User: The target is the archaeal 50S ribosomal protein L14e: MASIEVGRVCVKTAGREAGEKCVIIELIDENFVEVVGGSVKNRRCNISHLEPLEETLDVSGDVEAIKKDLESL

The starting antibody Fv is: VH: EVQLQQFGAELVKPGASVKISCKASGYGVDLFRRDWVKQSHGKSLEWIGDIFPDDGESVYNQKFKGKATLTVDKSSSTAYMELRSLTSEDTAIYYCARFSFTKIDHWGQGTSVTVSS VL: DIVMTQSPSSLSVSAGEKVTMSCKSSQSLLSETFGKELLAWYQQKPGQPPKLLISGGSIRASGVPDRFTGSGSGTDFTLTISSVQAEDLAVYYCQNRKEGPPTFGAGTKLELK

The two are predicted to dock like this:
């Protein structure tokens, strides 16, 4: 099914930002990734706090371009 | 092309601080963490910490907490590392590097810091 | 912290010979999340910064000659140079990228006779 990878659209499942959509822009280590989202402040996320969705995005643009693409989903 | 520009040498006195710079260009700078690595003469490499340029969020090796402070000036694409309370054990080459997808894929040329009286 | 142990500390070989060097980790570097070993190898030639050779245990970086092979799994890893060239004179470092501080081994120095 959906895998943890750069470009994977996710929903945060824990914390104050639970329910927010984000996209993985960086694989840090076994436990952590970097994410970007429109209202997301906590960019370094534990993978166990993310639910991957079927969608992927191209993350080769800058942060604002990525946020805009995410909003269109 | 990816470039990480560091300047070559700093000579400093014990007890002082030094702030060294790393200017990045040639890629989407705000999408990649910037790693800092210490190499003492005749010794292995030690990871100091990293910083995410977009929001300035830093993670430190516990060994270097209190010694190193990582900052970034996003507008100039320049990361900084400040080393405080310098001793002879801080004499080393300090590299900045680009972290990408679970590895360091580009390294700066390093800044040599020499601590002497 | 994951301890990375490299052996031998140095090797002296003739050009054209095959070289192997070992890197052992104190804990498994296998990522169940990514399905690969989160280990990197770096080459540092005299007077230069390190350069990425291998990531994910076995994946050659762009521009790295195919004489360099990363292998191994779990806690035991090997870097092999199938036919050593003069330009391969360097120190080789392995690095944990799985978790905790990304620790390095002490390095293996390759010298040519």
């Amino acid at each position: 099914m959906a895998s943890i990878e750069v470009g994977r659209v996710c929903v945060k499942t824990a914390g104050r930002e639970a329910g927010e959509k984000c996209v993985i822009i960086e694989l840090i280590d076994e436990n952590f990734v970097e994410v970007v989202g429109g209202s997301v402040k906590n960019r370094r996320c534990n993978i166990s706090h993310l639910e991957p969705l079927e969608e992927t995005l191209d993350v080769s643009g800058d942060v604002e371009a990525i946020k805009k693409d995410l909003e269109s989903l | 092309e990816v470039q990480l520009q560091q300047f070559g040498a700093e000579l400093v006195k014990p007890g002082a601080s030094v702030k060294i710079s790393c200017k990045a260009s040639g890629y989407g700078v705000d999408l990649f963490r910037r790693d800092w690595v210490k190499q003492s003469h005749g010794k292995s490499l030690e990871w100091i910490g990293d910083i995410f340029p977009d929001d300035g969020e830093s993670v430190y090796n516990q060994k270097f907490k209190g010694k190193a402070t990582l900052t970034v000036d996003k507008s100039s694409s320049t990361a900084y590392m400040e080393l405080r309370s310098l001793t002879s054990e801080d004499t080393a080459i300090y590299y900045c590097a680009r972290f990408s997808f679970t590895k360091i894929d580009h390294w700066g040329q390093g800044t040599s810091v020499t601590v002497s009286s | 912290d994951i301890v990375m142990t490299q052996s031998p500390s140095s090797l002296s070989v003739s050009a054209g010979e095959k070289v192997t060097m070992s890197c052992k980790s104190s804990q498994s570097l296998l990522s169940e999340t990514f399905g690969k070993e989160l280990l990197a190898w770096y080459q540092q030639k005299p007077g230069q910064p390190p350069k990425l050779l291998i990531s994910g245990g076995s994946i050659r970086a762009s521009g790295v000659p195919d004489r360099f092979t990363g292998s191994g799994s779990g806690t035991d890893f090997t870097l092999t140079i199938s036919s050593v060239q003069a330009e391969d004179l360097a120190v080789y470092y392995c690095q944990n990228r799985k978790e905790g501080p990304p620790t390095f081994g002490a390095g293996t120095k390759l010298e040519l006779k």

Where do they meet?

Advisor: The site centres on the target's strand from I25 to D29 and the following loop residues, E30 and N31. The heavy chain (HC) covers that strand and nearby target E34, R43 and R44, while the light chain (LC) gathers around the loop. Binder residues carry HC or LC, and numbering runs sequentially along each chain, without an antibody scheme. All structures and outcomes here are computed predictions, not measurements.

User: What does LC R97Y do as a first step?

Advisor: It ranks lower, so the starting design remains the running best. LC R97, in CDR-L3, only grazes target I28 and D29, and the tyrosine variant cannot be placed reliably. A positive charge may suit this acidic stretch, though such light contact is thin evidence.

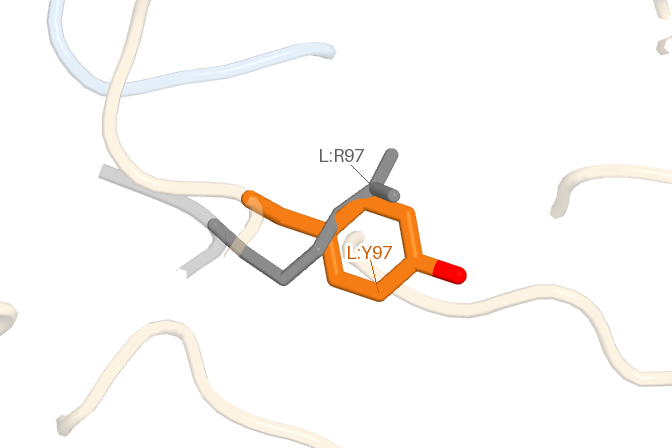
LC R97Y, with the old side chain gray and the new one orange; target residues, blue in close-ups, are too distant to be drawn here. In every panel, a dashed line is a polar contact in that particular model; the discussion ignores those that don't recur across predictions.

User: And HC F101H?

Advisor: The predicted effect is positive, and the edit joins the running best. In CDR-H3, HC F101 rests against target V6 and hydrogen-bonds through its backbone to target E26. Histidine keeps the first contact and lies against E26 instead. A smaller, polar ring plausibly suits a spot where hydrophobic and acidic side chains meet.

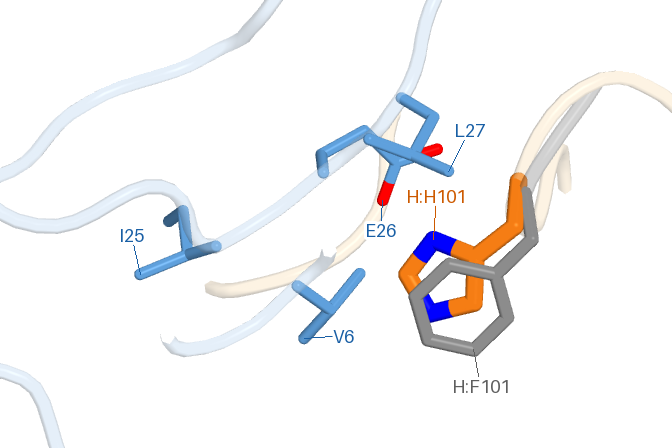
HC F101H beside target V6, I25, E26 and L27.

User: What happens with LC G100R?

Advisor: The design is far less likely to bind, by the model, and glycine stays. LC G100, in CDR-L3, just brushes target D29, and arginine leaves no dependable pose. Although its charge complements aspartate, the loop may need glycine's small size or backbone freedom.

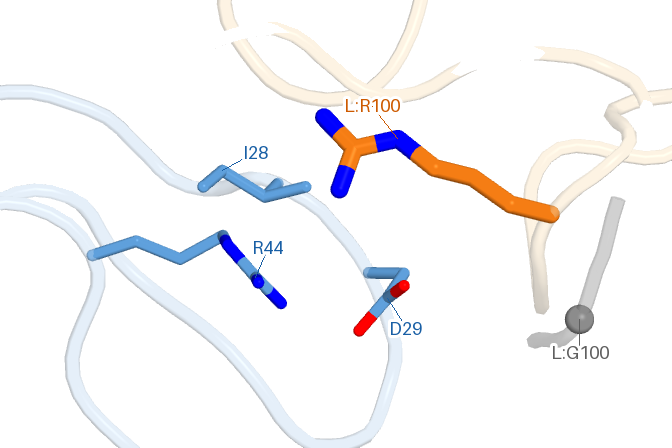
LC G100R with target I28, D29 and R44.

User: How about HC D54E?

Advisor: It ranks about level with the running best and is not kept. HC D54, in CDR-H2, forms a salt bridge with target R43, whereas the longer glutamate touches target V63. A close approach between HC D55 and target E34, both negative, also disappears, so losses and gains may cancel.

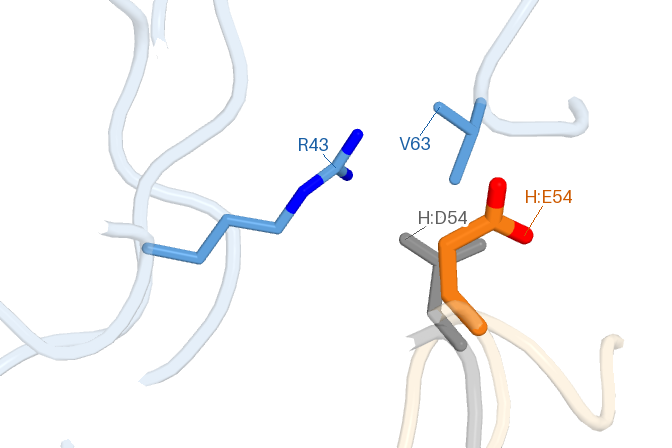
HC D54E near target R43 and V63.

User: What does LC S31A change?

Advisor: The modelled interaction gets weaker, so serine stays. LC S31, in CDR-L1, hydrogen-bonds to target E30; alanine still touches that glutamate but has no hydroxyl to offer. The bond from LC E99 to target N31 goes too. New packing against target I47 and D29 apparently fails to compensate.

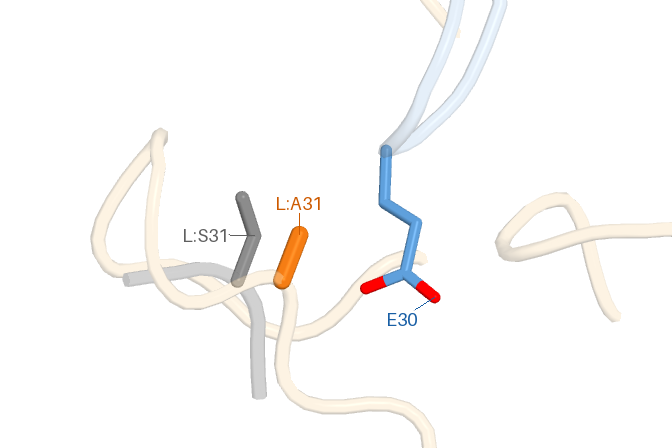
LC S31A next to target E30.

User: And LC L38E?

Advisor: The predicted effect is strongly negative, and the edit is dropped. LC L38, in CDR-L1, has only glancing contact with target D29 and E30, yet glutamate leaves the complex without a trustworthy arrangement. Leucine's shape may support the surrounding loops, and another acid beside those two could add repulsion.

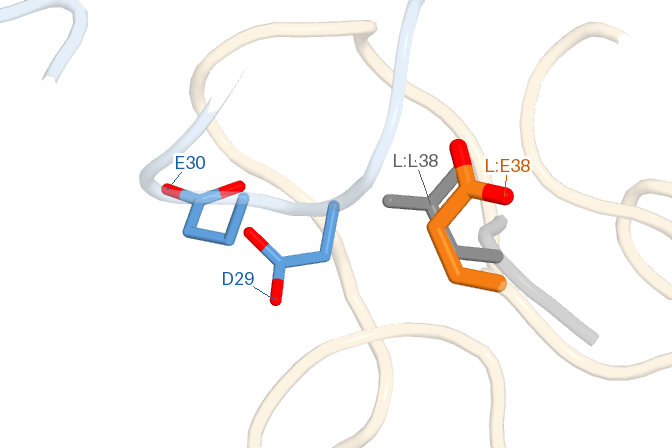
LC L38E with target D29 and E30.

User: What about LC K98P?

Advisor: It ranks far lower, so lysine remains. LC K98, in CDR-L3, lies against target E30, and their backbones share a hydrogen bond. The proline variant has no reliable placement. Proline lacks an amide hydrogen and restricts the backbone, so it probably disrupts that pairing or the loop shape behind it.

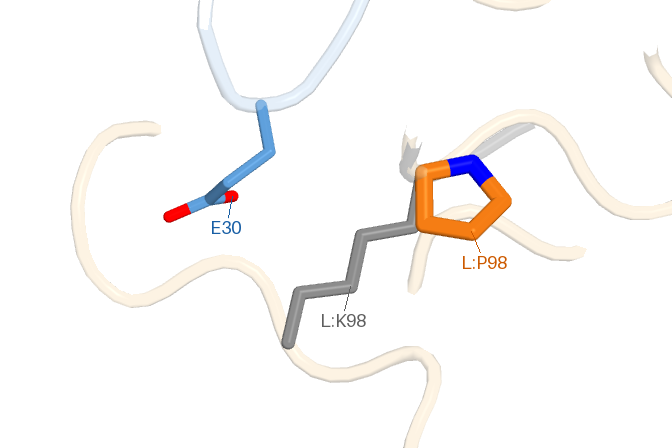
LC K98P beside target E30.

User: How does LC T33I fare?

Advisor: The modelled interaction is essentially unchanged, as is the running best. LC T33, in CDR-L1, touches target I4 and hydrogen-bonds to target E30. Isoleucine gives up the bond but reaches both I4 and I47 on the target, suggesting an even trade of polar for hydrophobic contact.

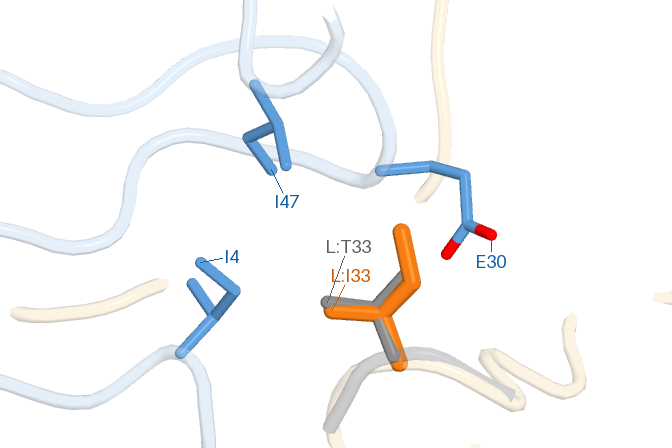
LC T33I among target I4, E30 and I47.

User: What comes of HC R33I?

Advisor: The predicted effect is neutral, and arginine stays. HC R33, in CDR-H1, contacts target I28 and forms a salt bridge with target E34, but also sits near the positive target R44. Isoleucine touches the first two with neither attraction nor repulsion between charges. HC Y27 and HC L31 also gain contacts with target S60 and I66, respectively, which may help offset the lost bridge.

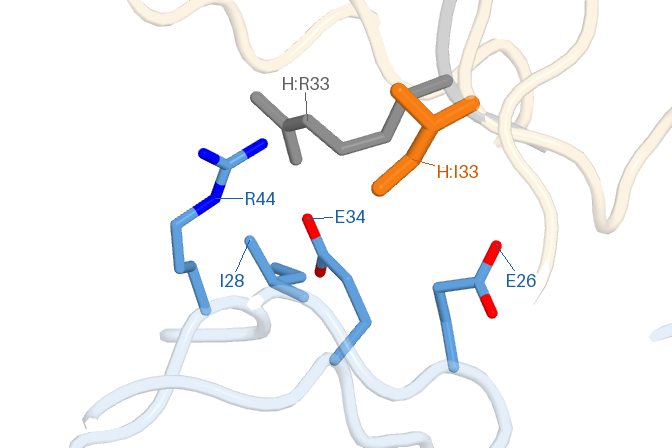
HC R33I with target E26, I28, E34 and R44.

User: And a step with LC E99D?

Advisor: This design is less likely to bind, by the model, and is set aside. Both residues hydrogen-bond from CDR-L3 to target N31, but the shorter aspartate puts its charge close to target D29. That repulsion is a likely cause, despite added contact between LC F34 and target I47.

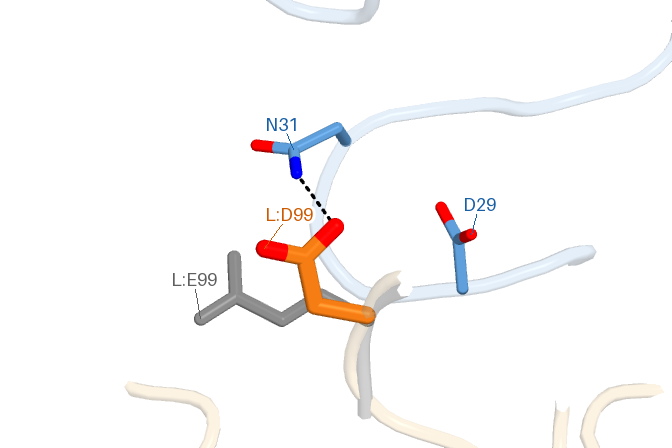
LC E99D near target D29 and N31.

User: What does HC S100H do?

Advisor: It ranks about the same and is not carried forward. Serine and histidine alike only skim target E26 from CDR-H3, so the larger side chain seems to find little extra to hold. LC L38 settles against target D29 without evident benefit.

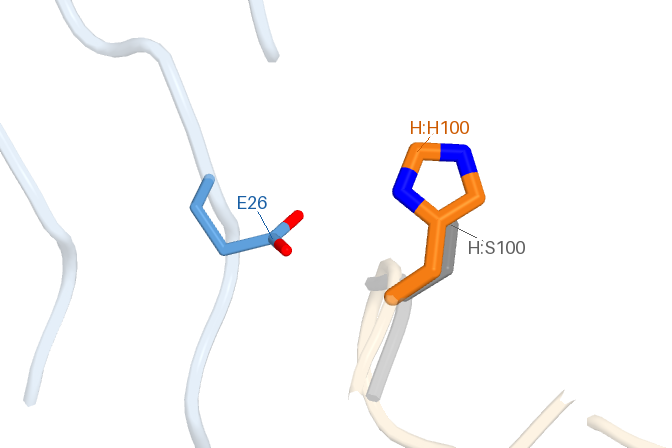
HC S100H beside target E26.

User: How about LC E99L?

Advisor: The design is about as likely to bind, by the model, so glutamate stays. Leucine replaces the hydrogen bond to target N31 with packing against target E30, and LC F34 again reaches target I47. Alongside LC E99D, this suggests that keeping the bond matters less than keeping negative charge away from target D29.

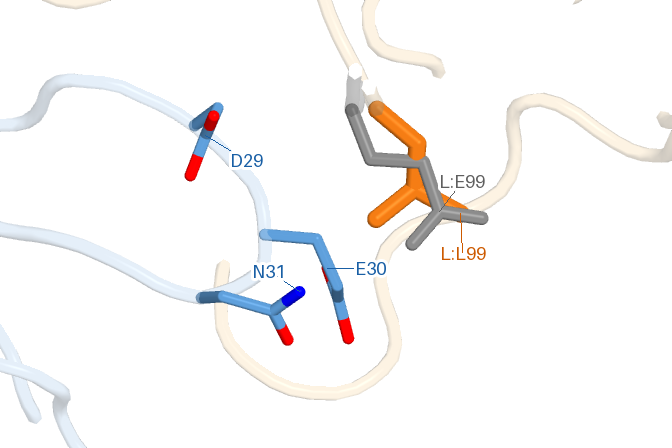
LC E99L with target D29, E30 and N31.

User: What happens with LC L38V?

Advisor: The modelled interaction gets much weaker, and leucine is retained. Its faint contact with target D29 and E30 gives way to an uncertain pose. Valine is uncharged, so repulsion cannot explain both edits here. Leucine's length and shape probably matter in a way its few target contacts do not reveal.

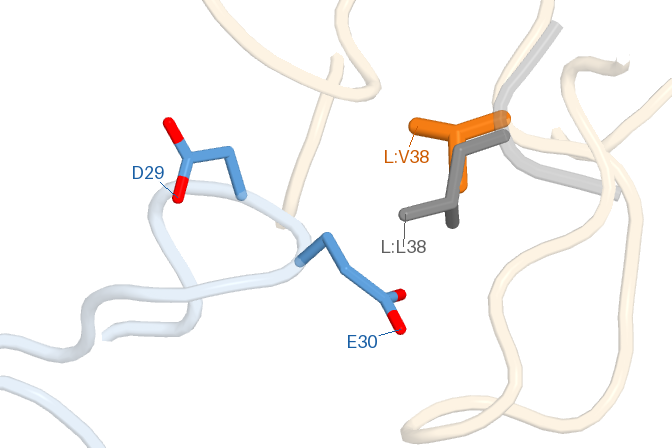
LC L38V near target D29 and E30.

User: And HC F99Y?

Advisor: The predicted effect is negative, so phenylalanine stays. HC F99, in CDR-H3, lies across target E26, L27 and I28. Tyrosine adds a hydrogen bond to the target I28 backbone but loses target L27. Meanwhile, HC D54 exchanges its salt bridge with target R43 for contacts with target N42. The new bonds apparently do not repay what is displaced.

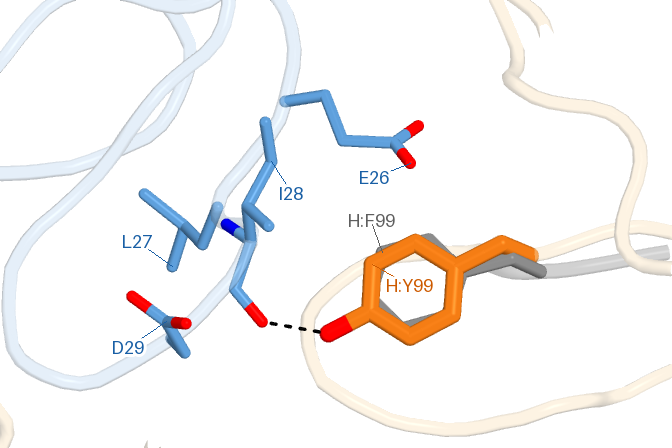
HC F99Y along target E26, L27, I28 and D29.

User: What about LC S31N?

Advisor: It ranks far lower and is discarded. Serine hydrogen-bonds to target E30, while asparagine yields no convincing pose, although it too can donate hydrogen bonds. Taken with LC S31A, this suggests the position needs both small size and a well-placed hydroxyl.

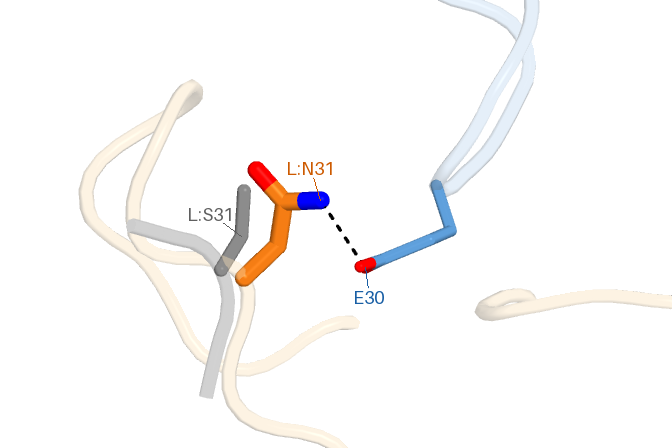
LC S31N next to target E30.

User: How does LC G100N fare?

Advisor: The modelled interaction gets weaker, leaving the running best as it is. Glycine grazes target D29; asparagine adds only a faint touch on target R44, and LC E99 loses its bond to target N31. Despite new packing by LC F34 and LC L38, the result echoes LC G100R: a side chain here may distort the loop.

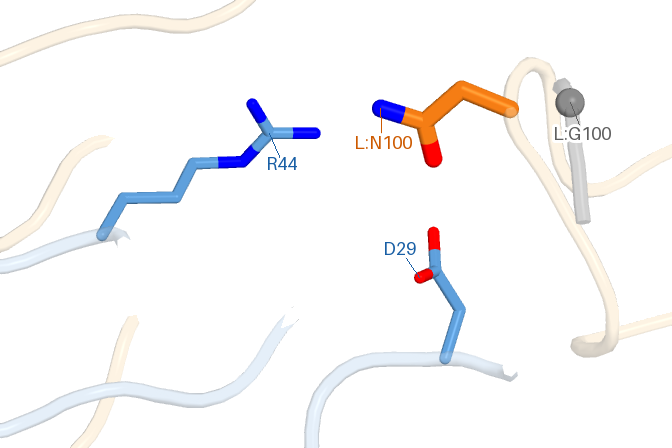
LC G100N with target D29 and R44.

User: What does HC F32L do?

Advisor: The design is more likely to bind, by the model, and becomes the running best, retaining HC F101H. In CDR-H1, HC F32 scarcely reaches target E26, whereas leucine rests against V63 on a target helix.

The pose also shifts. Salt bridges form from HC D50 to target R44 and from HC R98 to target E34, HC F52 meets target R44, and HC D55 no longer crowds target E34. HC F99 loses contact with target E26 and L27. The gain may owe as much to this better charge pairing as to leucine's own contact.

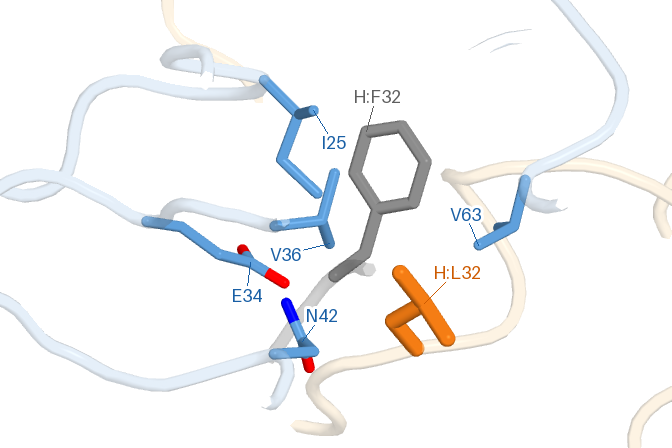
HC F32L, with the old binder laid onto the new pose, near target I25, E34, V36, N42 and V63.

User: And HC D54Q?

Advisor: It ranks lower, so aspartate stays. In the running best, HC D54 now lies against target K41 and N42 and hydrogen-bonds to the latter's backbone. Glutamine touches target V63 instead, and the pose moves again. The bridge from HC R98 to target E34 breaks, while like charges approach: HC R33 with target R44, and HC E57 with target E34. HC D54E is neutral in the earlier pose, so a longer side chain may be costly mainly because it unsettles the newer arrangement.

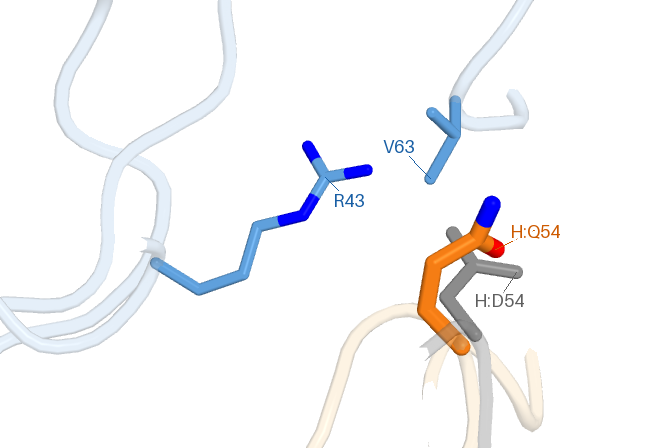
HC D54Q, with the old binder laid onto the new pose, near target R43 and V63.

User: Which design comes out best overall?

Advisor: HC F32L + HC F101H, which ranks far higher than the start, although its predicted interface is only moderately confident. Its sequence is: VH: EVQLQQFGAELVKPGASVKISCKASGYGVDLLRRDWVKQSHGKSLEWIGDIFPDDGESVYNQKFKGKATLTVDKSSSTAYMELRSLTSEDTAIYYCARFSHTKIDHWGQGTSVTVSS VL: DIVMTQSPSSLSVSAGEKVTMSCKSSQSLLSETFGKELLAWYQQKPGQPPKLLISGGSIRASGVPDRFTGSGSGTDFTLTISSVQAEDLAVYYCQNRKEGPPTFGAGTKLELK

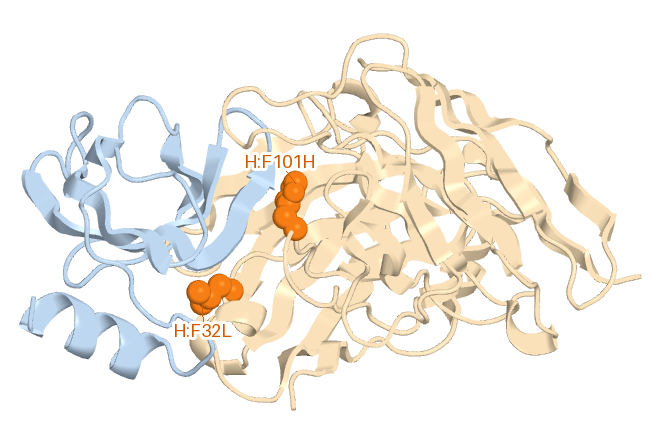
The whole final complex, with the target pale blue, the binder pale orange and the side chains of HC F32L + HC F101H as orange spheres.

User: What does this target want from a binder?

Advisor: The predictions favor a closely fitted light chain around target E30: a small hydroxyl at LC S31, a backbone free to pair at LC K98 and leucine at LC L38. Nearby, they prefer arginine at LC R97 and glycine at LC G100, despite little direct contact. The ring of LC F34 covers target I4, L27 and I47, though no edit tests it.

On the heavy chain, they favor a polar ring at HC H101, which ends up along target E26 to I28, and an aliphatic side chain at HC L32 against target V63. In that pose, HC R33 and HC R98 pair with target E34, HC D50 pairs with target R44, HC F52 spans this charged patch, and the short HC D54 reaches the target N42 backbone.

They disfavor proline at LC K98, replacing LC S31, LC L38 or LC G100 with the residues tried, and negative charge close to target D29. HC F99Y and HC D54Q are also worth avoiding in the poses where they are tried. LC T33I, LC E99L, HC R33I and HC S100H appear tolerated, but that evidence comes from before the pose shifts.